A minibinder against ribosomal protein uL22

The target is uL22, a protein of the large ribosomal subunit, from Bacteria division TA06; the sequence used may cover only one domain.

Target sequence: MEARAVSRFVRVSPRKARAVVDLIRGKDVSEALTVLKFLRRRAGKFVEKVVKSAASNAIDIAGKNKLDMDRLYIKEARVDEGARMKRFRPRAYGRASMIRHRTSHITVVVEEKKA

The site comprises the target's N-terminal strand, a neighbouring helical face running from Arg42 to Ile61, and loop residues including Arg11, Met85 and Arg87. The 73-residue binder pairs its second strand with the target's strand, lays its first strand against the helical face, and reaches Arg4, Arg8 and Phe9 of the target with its second helix.

Starting binder: HRRIVIKVYTESDNPELRREIEEIRERYQRRLDEEGIEEEEELEELHDEAYRELMELEDKYDVDIMVPYAVAN

Folding the sequences together gives this model.
């Protein structure tokens, strides 16, 4: 059983997001979620939601197997650079201005352990 | 036929925001379920459509919204 979750255009820089995904690559899902829950970095909450999304989808589809979260590990965790996001903000004199934010695409793959 | 699940997360507990989010999420989830999307590019486009609607709510309610999608084999 394998499941992939992606969140695109997450409002965190790729460098910061990569630092977080590197902490969890290869860990059991339960262990990864514990690390992310107590991490005091903003990117931690975003990565946590992607991990949860992948794990919950795997468990939902494998329901007949009664797949448990303890049976899943982080096979892949990566960050790709997203396009900068444009935002329009009202300004004095009726003009709007555009602010660009760096974004990340966060991908997590979870897989059932063999042994 | 895979199941693709779209989820929406926000830290706000504003009930009107959550109602608007769920209406959008359900609409896009129904499209995912009905369209039988197999190509990654199509999935990315549908996600980006949903994200653009949810970005309007980010501005309206001044909150962060995150829209992961998941695919299981």
């Amino acid at each position: 059983m394998e499941a992939r979750a992606v969140s695109r255009f997450v409002r965190v820089s790729p460098r910061k997001a990569r630092a977080v995904v590197d902490l969890i690559r290869g860990k059991d899902v339960s262990e990864a979620l514990t690390v992310l829950k107590f991490l005091r970095r903003r990117a931690g909450k975003f990565v946590e939601k992607v991990v949860k999304s992948a794990a919950s989808n795997a468990i939902d589809i494998a329901g007949k197997n009664k797949l448990d979260m303890d049976r899943l590990y982080i096979k892949e965790a990566r960050v790709d650079e997203g396009a900068r996001m444009k935002r329009f903000r009202p300004r004095a004199y009726g003009r709007a201005s555009m602010i660009r934010h760096r974004t990340s695409h966060i991908t997590v793959v979870v897989e059932e352990k063999k042994a | 036929h895979r199941r693709i699940v779209i989820k929406v997360y926000t830290e706000s507990d504003n009930p009107e925001l959550r109602r608007e989010i769920e209406e959008i999420r359900e609409r896009y989830q129904r499209r995912l379920d009905e369209e039988g999307i197999e190509e990654e590019e199509e999935l990315e486009e549908l996600h980006d459509e949903a994200y653009r609607e949810l970005m309007e709510l980010e501005d309206k309610y001044d909150v962060d919204i995150m829209v992961p999608y998941a695919v299981a084999n």

All structures and outcomes here are computed predictions, untested by experiment. Each mutant is made from the best design so far, the incumbent, and compared with it.

1. R3F is predicted to impair binding. Arg3, in the binder's first strand, rests against target Ile61, and the mutant has no reliable docked position. Phenylalanine could cover an isoleucine, but may lack the flexibility or charge that suits a spot beside target Asp60. Arg3 stays.

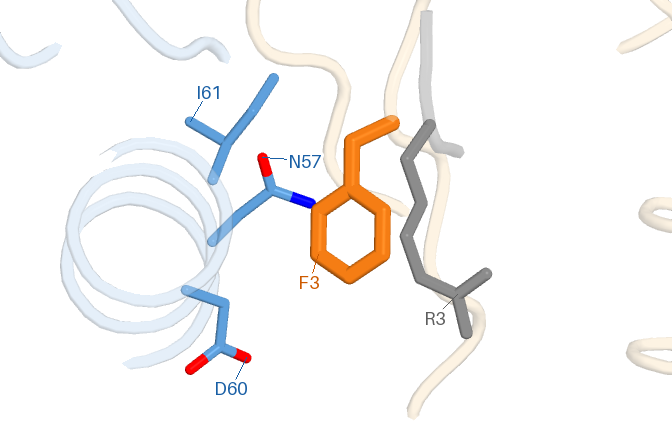
R3F beside target Asn57, Asp60 and Ile61, with the old side chain gray, the new one orange and the target's residues blue. The close-ups each come from a single predicted structure, whose polar contacts are dashed; some don't hold up in repeat predictions, and the text doesn't count them.

2. Y9T has a strongly negative predicted effect. The ring of binder Tyr9, in the first strand, lies along target Lys49, and with threonine the binding mode becomes uncertain. A short side chain probably cannot cover the lysine's hydrocarbon stem. The change is dropped.

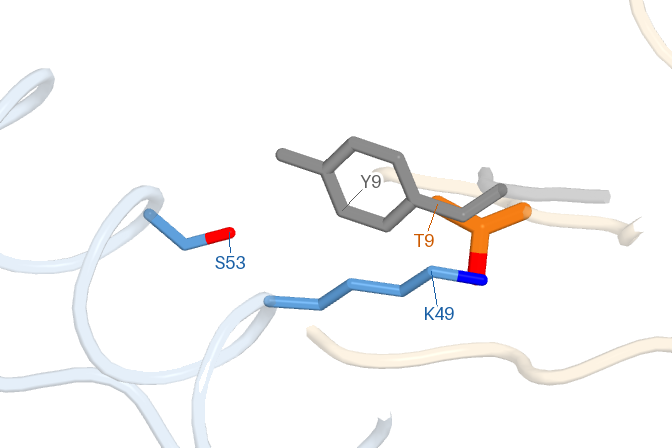
Y9T with target Lys49 and Ser53.

3. V5H is predicted to weaken binding. Binder Val5, on the same strand, sits against target Asn57; the mutant cannot be placed with confidence. Histidine is larger, more polar and less favourable in a strand, any of which might matter. Valine remains.

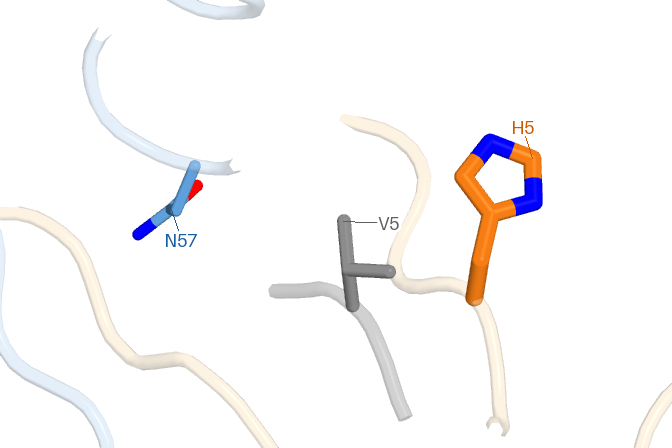
V5H next to target Asn57.

4. For Y69K, the predicted effect is strongly negative. Tyr69, in the binder's second strand, pairs backbone to backbone with target Val6 and covers its side chain. No dependable complex emerges with lysine, which plausibly shields the pairing less well and brings positive charge near target Arg4 and Arg8. Tyr69 is kept.

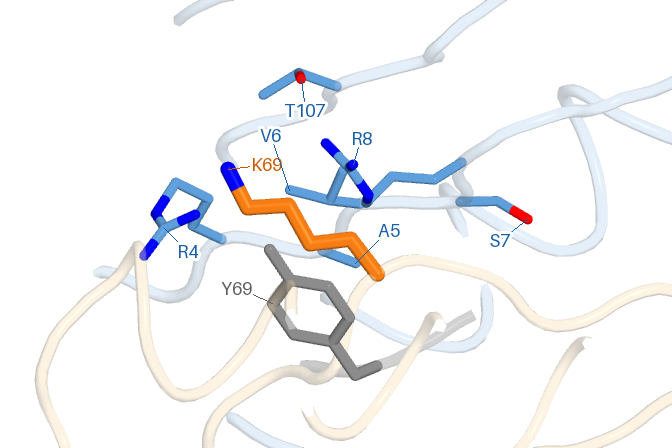
Y69K, laid onto the earlier design's pose, with target Arg4, Val6 and Arg8.

5. K7R leaves predicted binding about the same. Binder Lys7, in the first strand, hydrogen-bonds to target Ser56, whereas arginine touches Ser53 and forms a salt bridge with Asp60. The exchange appears to be an even one, and the incumbent stands.

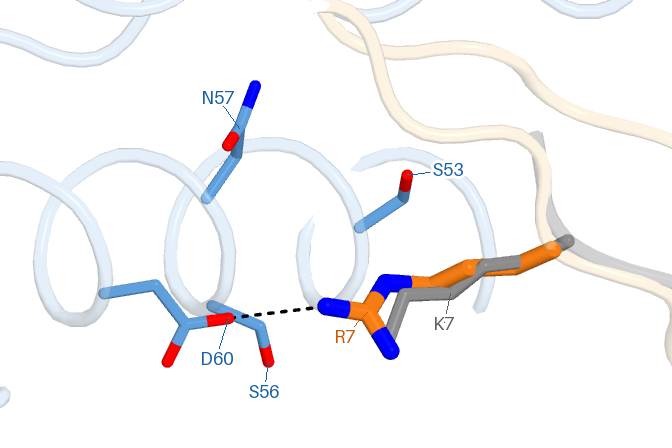
K7R among target Ser53, Ser56 and Asp60.

6. D64E is predicted to improve binding. From a binder loop, Asp64 only grazes target Arg11 and Arg42. Glutamate forms a salt bridge with Arg42 and leans on target Phe46, suggesting that the extra methylene brings an already suitable charge within reach. This mutant becomes the incumbent.

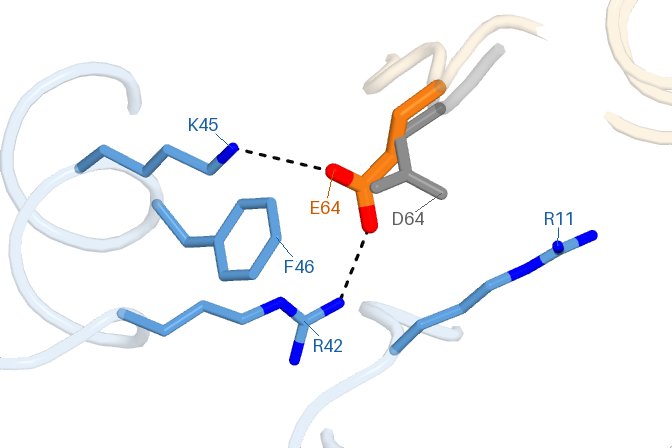
D64E facing target Arg11, Arg42 and Phe46.

7. E64D+A72V is predicted to impair binding severely, and no trustworthy pose results. The first change restores the shorter acid that fell short of target Arg42. The second enlarges binder Ala72, which nestles among target Ala3, Asn57 and Ile61 at the end of the second strand. Earlier designs dock with Asp64, so crowding by valine probably contributes, although it is not tried alone. Neither change is kept.

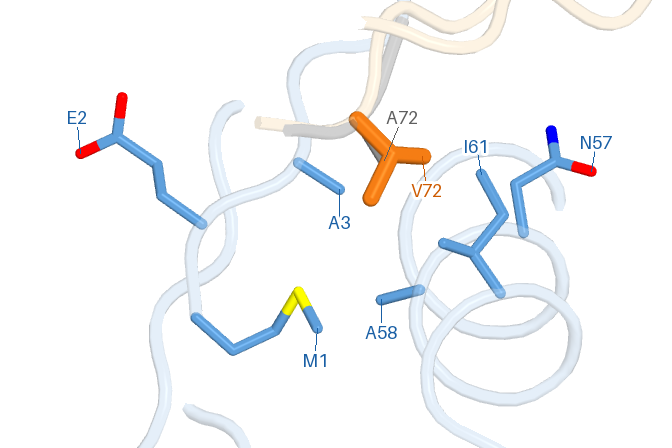
A72V amid target Ala3, Asn57 and Ile61.

8. The predicted effect of E11K is strongly negative. Binder Glu11, in a loop, forms a salt bridge with target Lys45. Reversing the charge presumably turns attraction into repulsion, and the docking becomes unreliable. Glu11 stays.

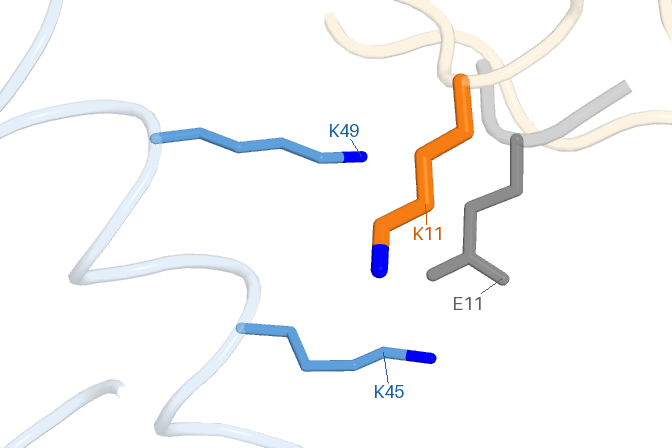
E11K near target Lys45 and Lys49.

9. Y9A is predicted to harm binding greatly. Alanine removes the binder's ring from target Lys49 and, like threonine, leaves the pose in doubt. Together these mutants suggest that the position needs a large side chain. The incumbent holds.

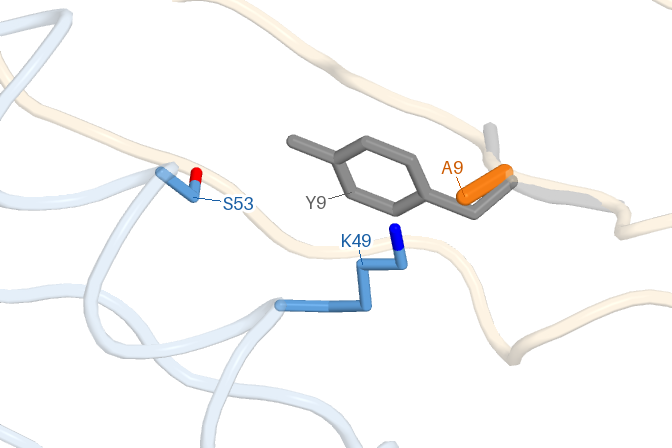
Y9A, laid onto the earlier design's pose, with target Lys49 and Ser53.

10. H47R+E64Y has a large negative predicted effect. His47, in the binder's second helix, lies against target Arg8, so arginine would set like charges together. Tyrosine at binder position 64 gives up the acid that pairs with target Arg42. Either could account for the lack of a credible complex, and both are discarded.

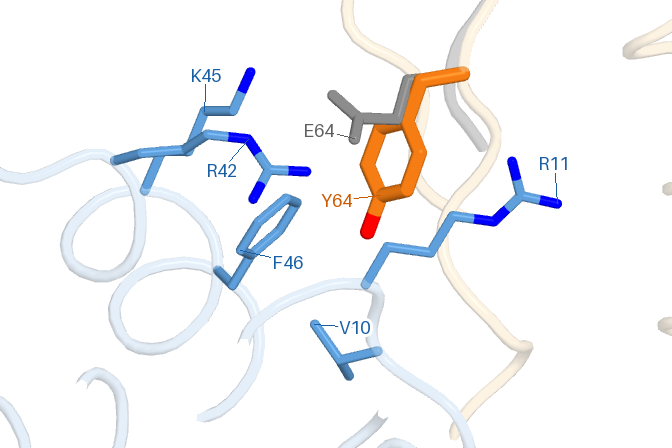
E64Y, laid onto the earlier design's pose, with target Arg11, Arg42 and Phe46.

11. M66Q is predicted to improve binding greatly. Met66, in the binder's second strand, fits against target Ser7, Phe46 and Lys49. Glutamine keeps those contacts and adds hydrogen bonds to Ser7 and the backbone of Phe46, so its amide probably satisfies polar groups that methionine merely covers. Elsewhere, binder Tyr9 gains a hydrogen bond to target Ser53, and binder Glu58 and Asp59 gain salt bridges to target Arg87. This is the new incumbent.

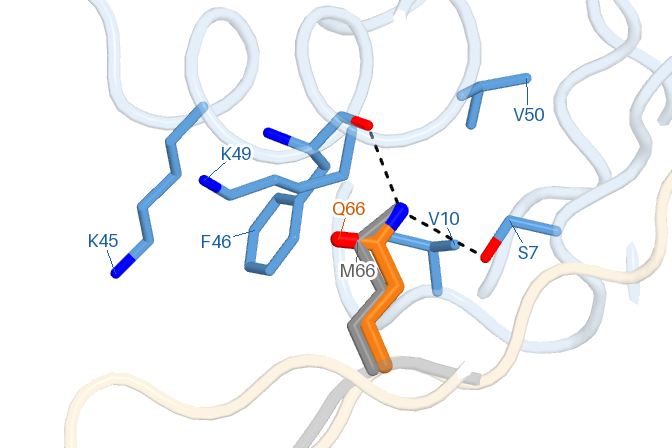
M66Q between target Ser7, Phe46 and Lys49.

12. With H47Q, the predicted effect is strongly negative. Glutamine still touches target Arg8, as the binder's histidine does. However, binder Tyr51 loses its hydrogen bond to the backbone of target Phe9, and binder Glu64 leaves target Phe46. A wider shift is possible, but the local contacts do not explain so large a loss. His47 is retained.

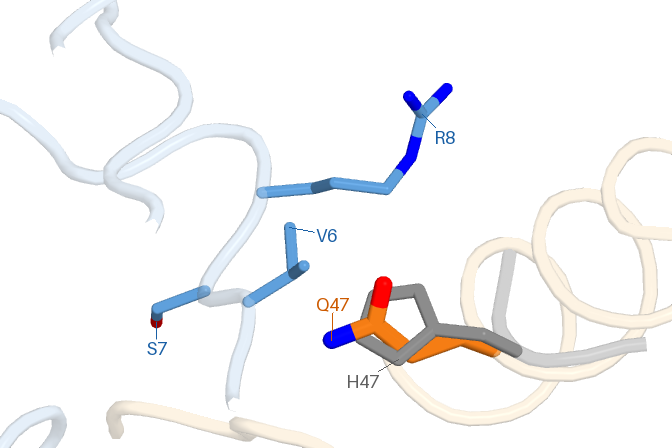
H47Q beside target Ser7 and Arg8.

13. Y51L has a positive predicted effect. Tyr51, in the binder's second helix, touches target Phe9 and Met85 and hydrogen-bonds to the Phe9 backbone. Leucine keeps only the nonpolar contact with Phe9, and binder Glu58 loses its salt bridge to target Arg87. The contacts do not account for the gain, though a smaller side chain may seat the helix more comfortably. The change is carried forward.

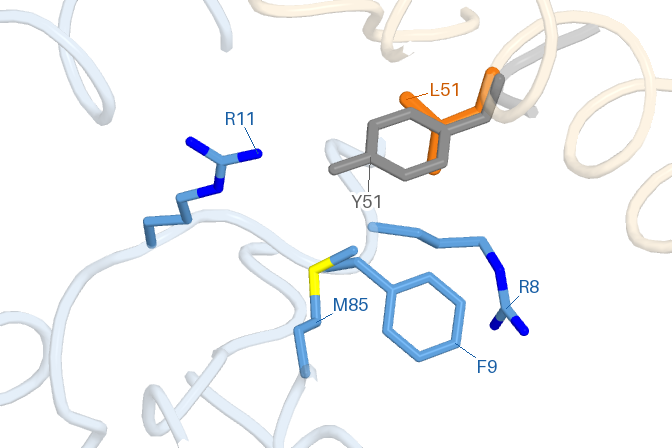
Y51L against target Phe9 and Met85.

14. E44A is predicted to impair binding. Glu44, in the same binder helix, lies along target Arg8 and forms a salt bridge with it, while alanine hardly reaches it. Binder Asn73 gains a backbone hydrogen bond to target Glu2, apparently too little to replace the charge pair. Glu44 stays.

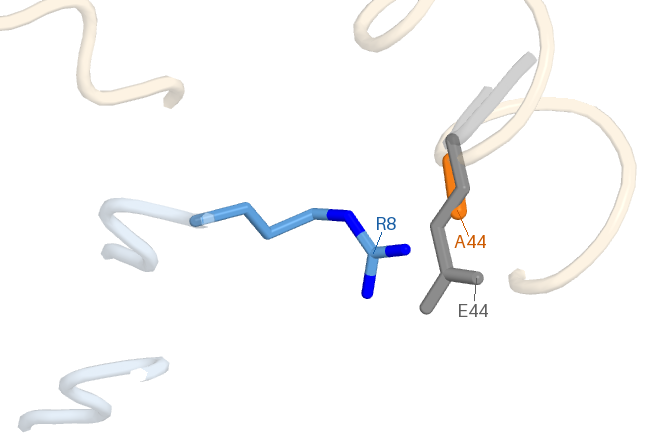
E44A opposite target Arg8.

15. For Q66W+V71D, the predicted effect is strongly negative, and the binder's placement is unresolved. Tryptophan puts a bulky ring where binder Gln66 hydrogen-bonds to target Ser7 and Phe46. Aspartate, a poor strand former, replaces binder Val71, whose backbone pairs with target Arg4. Their effects cannot be separated, and both changes are dropped.

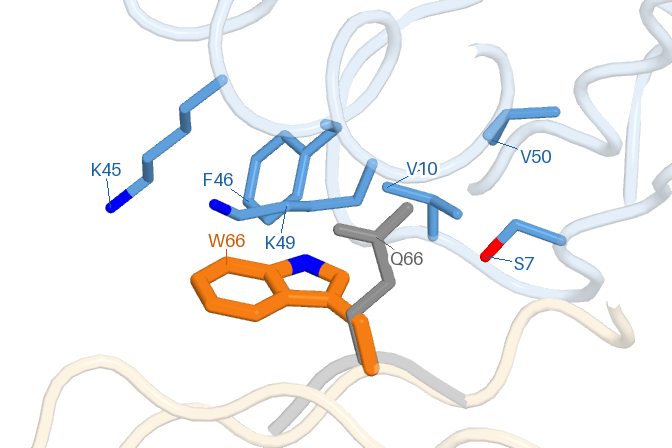
Q66W, laid onto the earlier design's pose, with target Ser7, Phe46 and Lys49.

16. Y9F+P68V is predicted to improve binding. Binder Phe9 keeps a ring on target Lys49 but loses the hydrogen bond to Ser53. In the binder's second strand, Pro68 touches target Ser7 and Ser53, whereas valine touches Val50 and Ser53. Binder Val67 gains a backbone hydrogen bond to target Ser7, although Gln66 lies less closely against that serine. Binder His47 now hydrogen-bonds to the backbone of target Arg8, and binder Asp48 meets target Phe9. Removing proline may regularize the strand, but neither change is isolated. Both enter the incumbent.

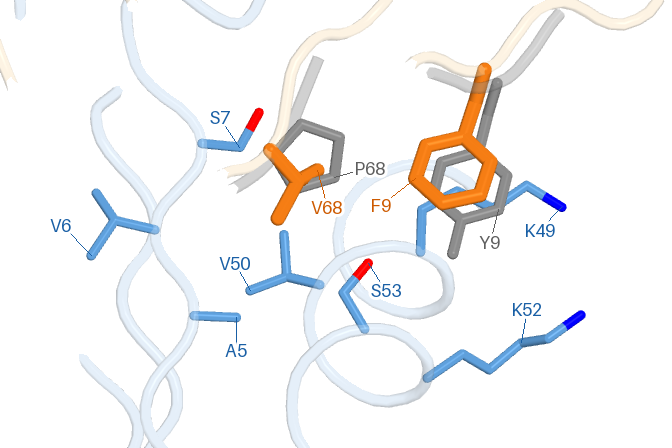
Y9F+P68V with target Ser7, Lys49, Val50 and Ser53.

17. H47I makes little predicted difference. The binder's histidine lies against target Arg8 and hydrogen-bonds to its backbone, while isoleucine scarcely touches it. Those contacts therefore seem dispensable in this incumbent, and they do not explain why glutamine fared so much worse in an earlier one. His47 remains.

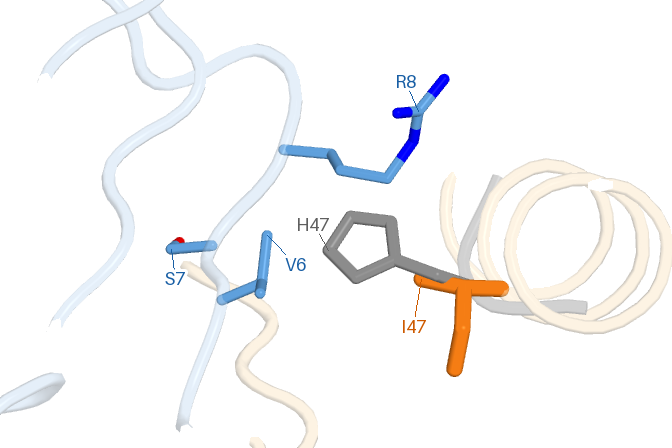
H47I near target Val6 and Arg8.

18. E40W is predicted to impair binding sharply. Glu40, in the binder's second helix, forms a salt bridge with target Arg4. Tryptophan instead lies against Arg4 and Val6, and binder His47 gains contact with target Phe9. Binder Arg3 loses its hydrogen bonds to target Asn57, while binder Arg2 moves away from the like-charged Arg4. The added nonpolar contact seems a poor substitute for the lost polar ones, and the change is dropped.

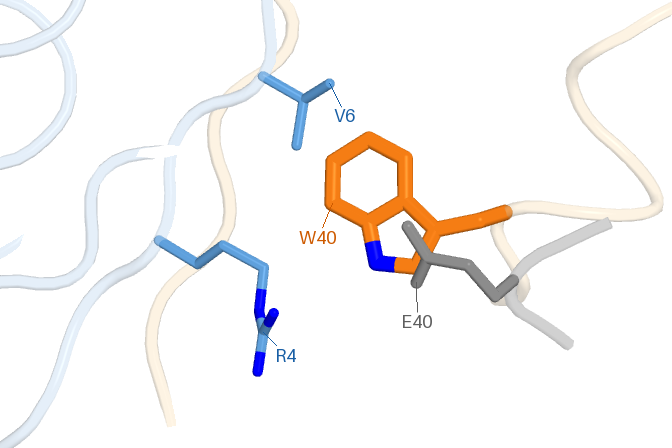
E40W over target Arg4 and Val6.

19. The predicted effect of E58I is neutral. In this incumbent, Glu58 of the binder's second helix forms salt bridges with target Arg11 and Arg87; isoleucine only brushes Arg87. Binder Gln66 regains close contact with target Ser7, and binder Glu64 leaves target Phe46. Neighbouring binder acids, Asp59 and Glu64, may make Glu58 redundant. The incumbent is unchanged.

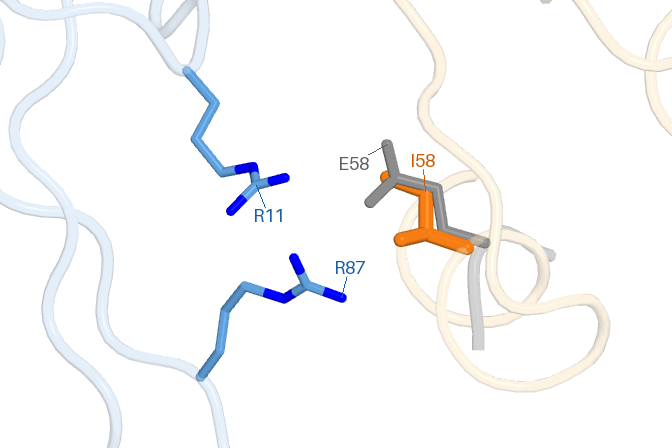
E58I beside target Arg11 and Arg87.

The best design overall is mutant 16, carrying Y9F+Y51L+D64E+M66Q+P68V. It is predicted to bind far better than the start, and its interface is modelled with confidence.

Final binder: HRRIVIKVFTESDNPELRREIEEIRERYQRRLDEEGIEEEEELEELHDEALRELMELEDKYDVEIQVVYAVAN

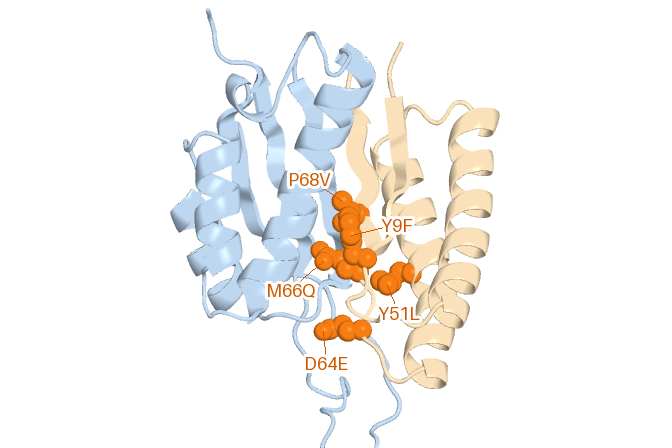
The final complex, with the target pale blue, the binder pale orange and side chains that differ from the start as orange spheres.

The predictions favor a binder that extends the target's sheet along Arg4 and Val6 and meets its basic residues with acids. On the binder's second strand, that means tyrosine at 69 over target Val6, glutamine at 66 for target Ser7 and the Phe46 backbone, and probably a small residue at 72. Valine at 68 is favored in combination with phenylalanine at 9. Glutamates at binder positions 11, 40, 44 and 64 suit target Lys45, Arg4, Arg8 and Arg42, respectively, with the longer acid preferred at 64.

The models also favor a ring at binder position 9 over target Lys49, leucine at 51 against target Phe9, and retention of binder Arg3 and Val5 along the target helix. Binder position 7 tolerates arginine, and 47 and 58 tolerate isoleucine. They disfavor lysine at binder positions 11 and 69, small residues at 9, glutamine at 47, and trading the acids at 40 and 44 for tryptophan and alanine, respectively.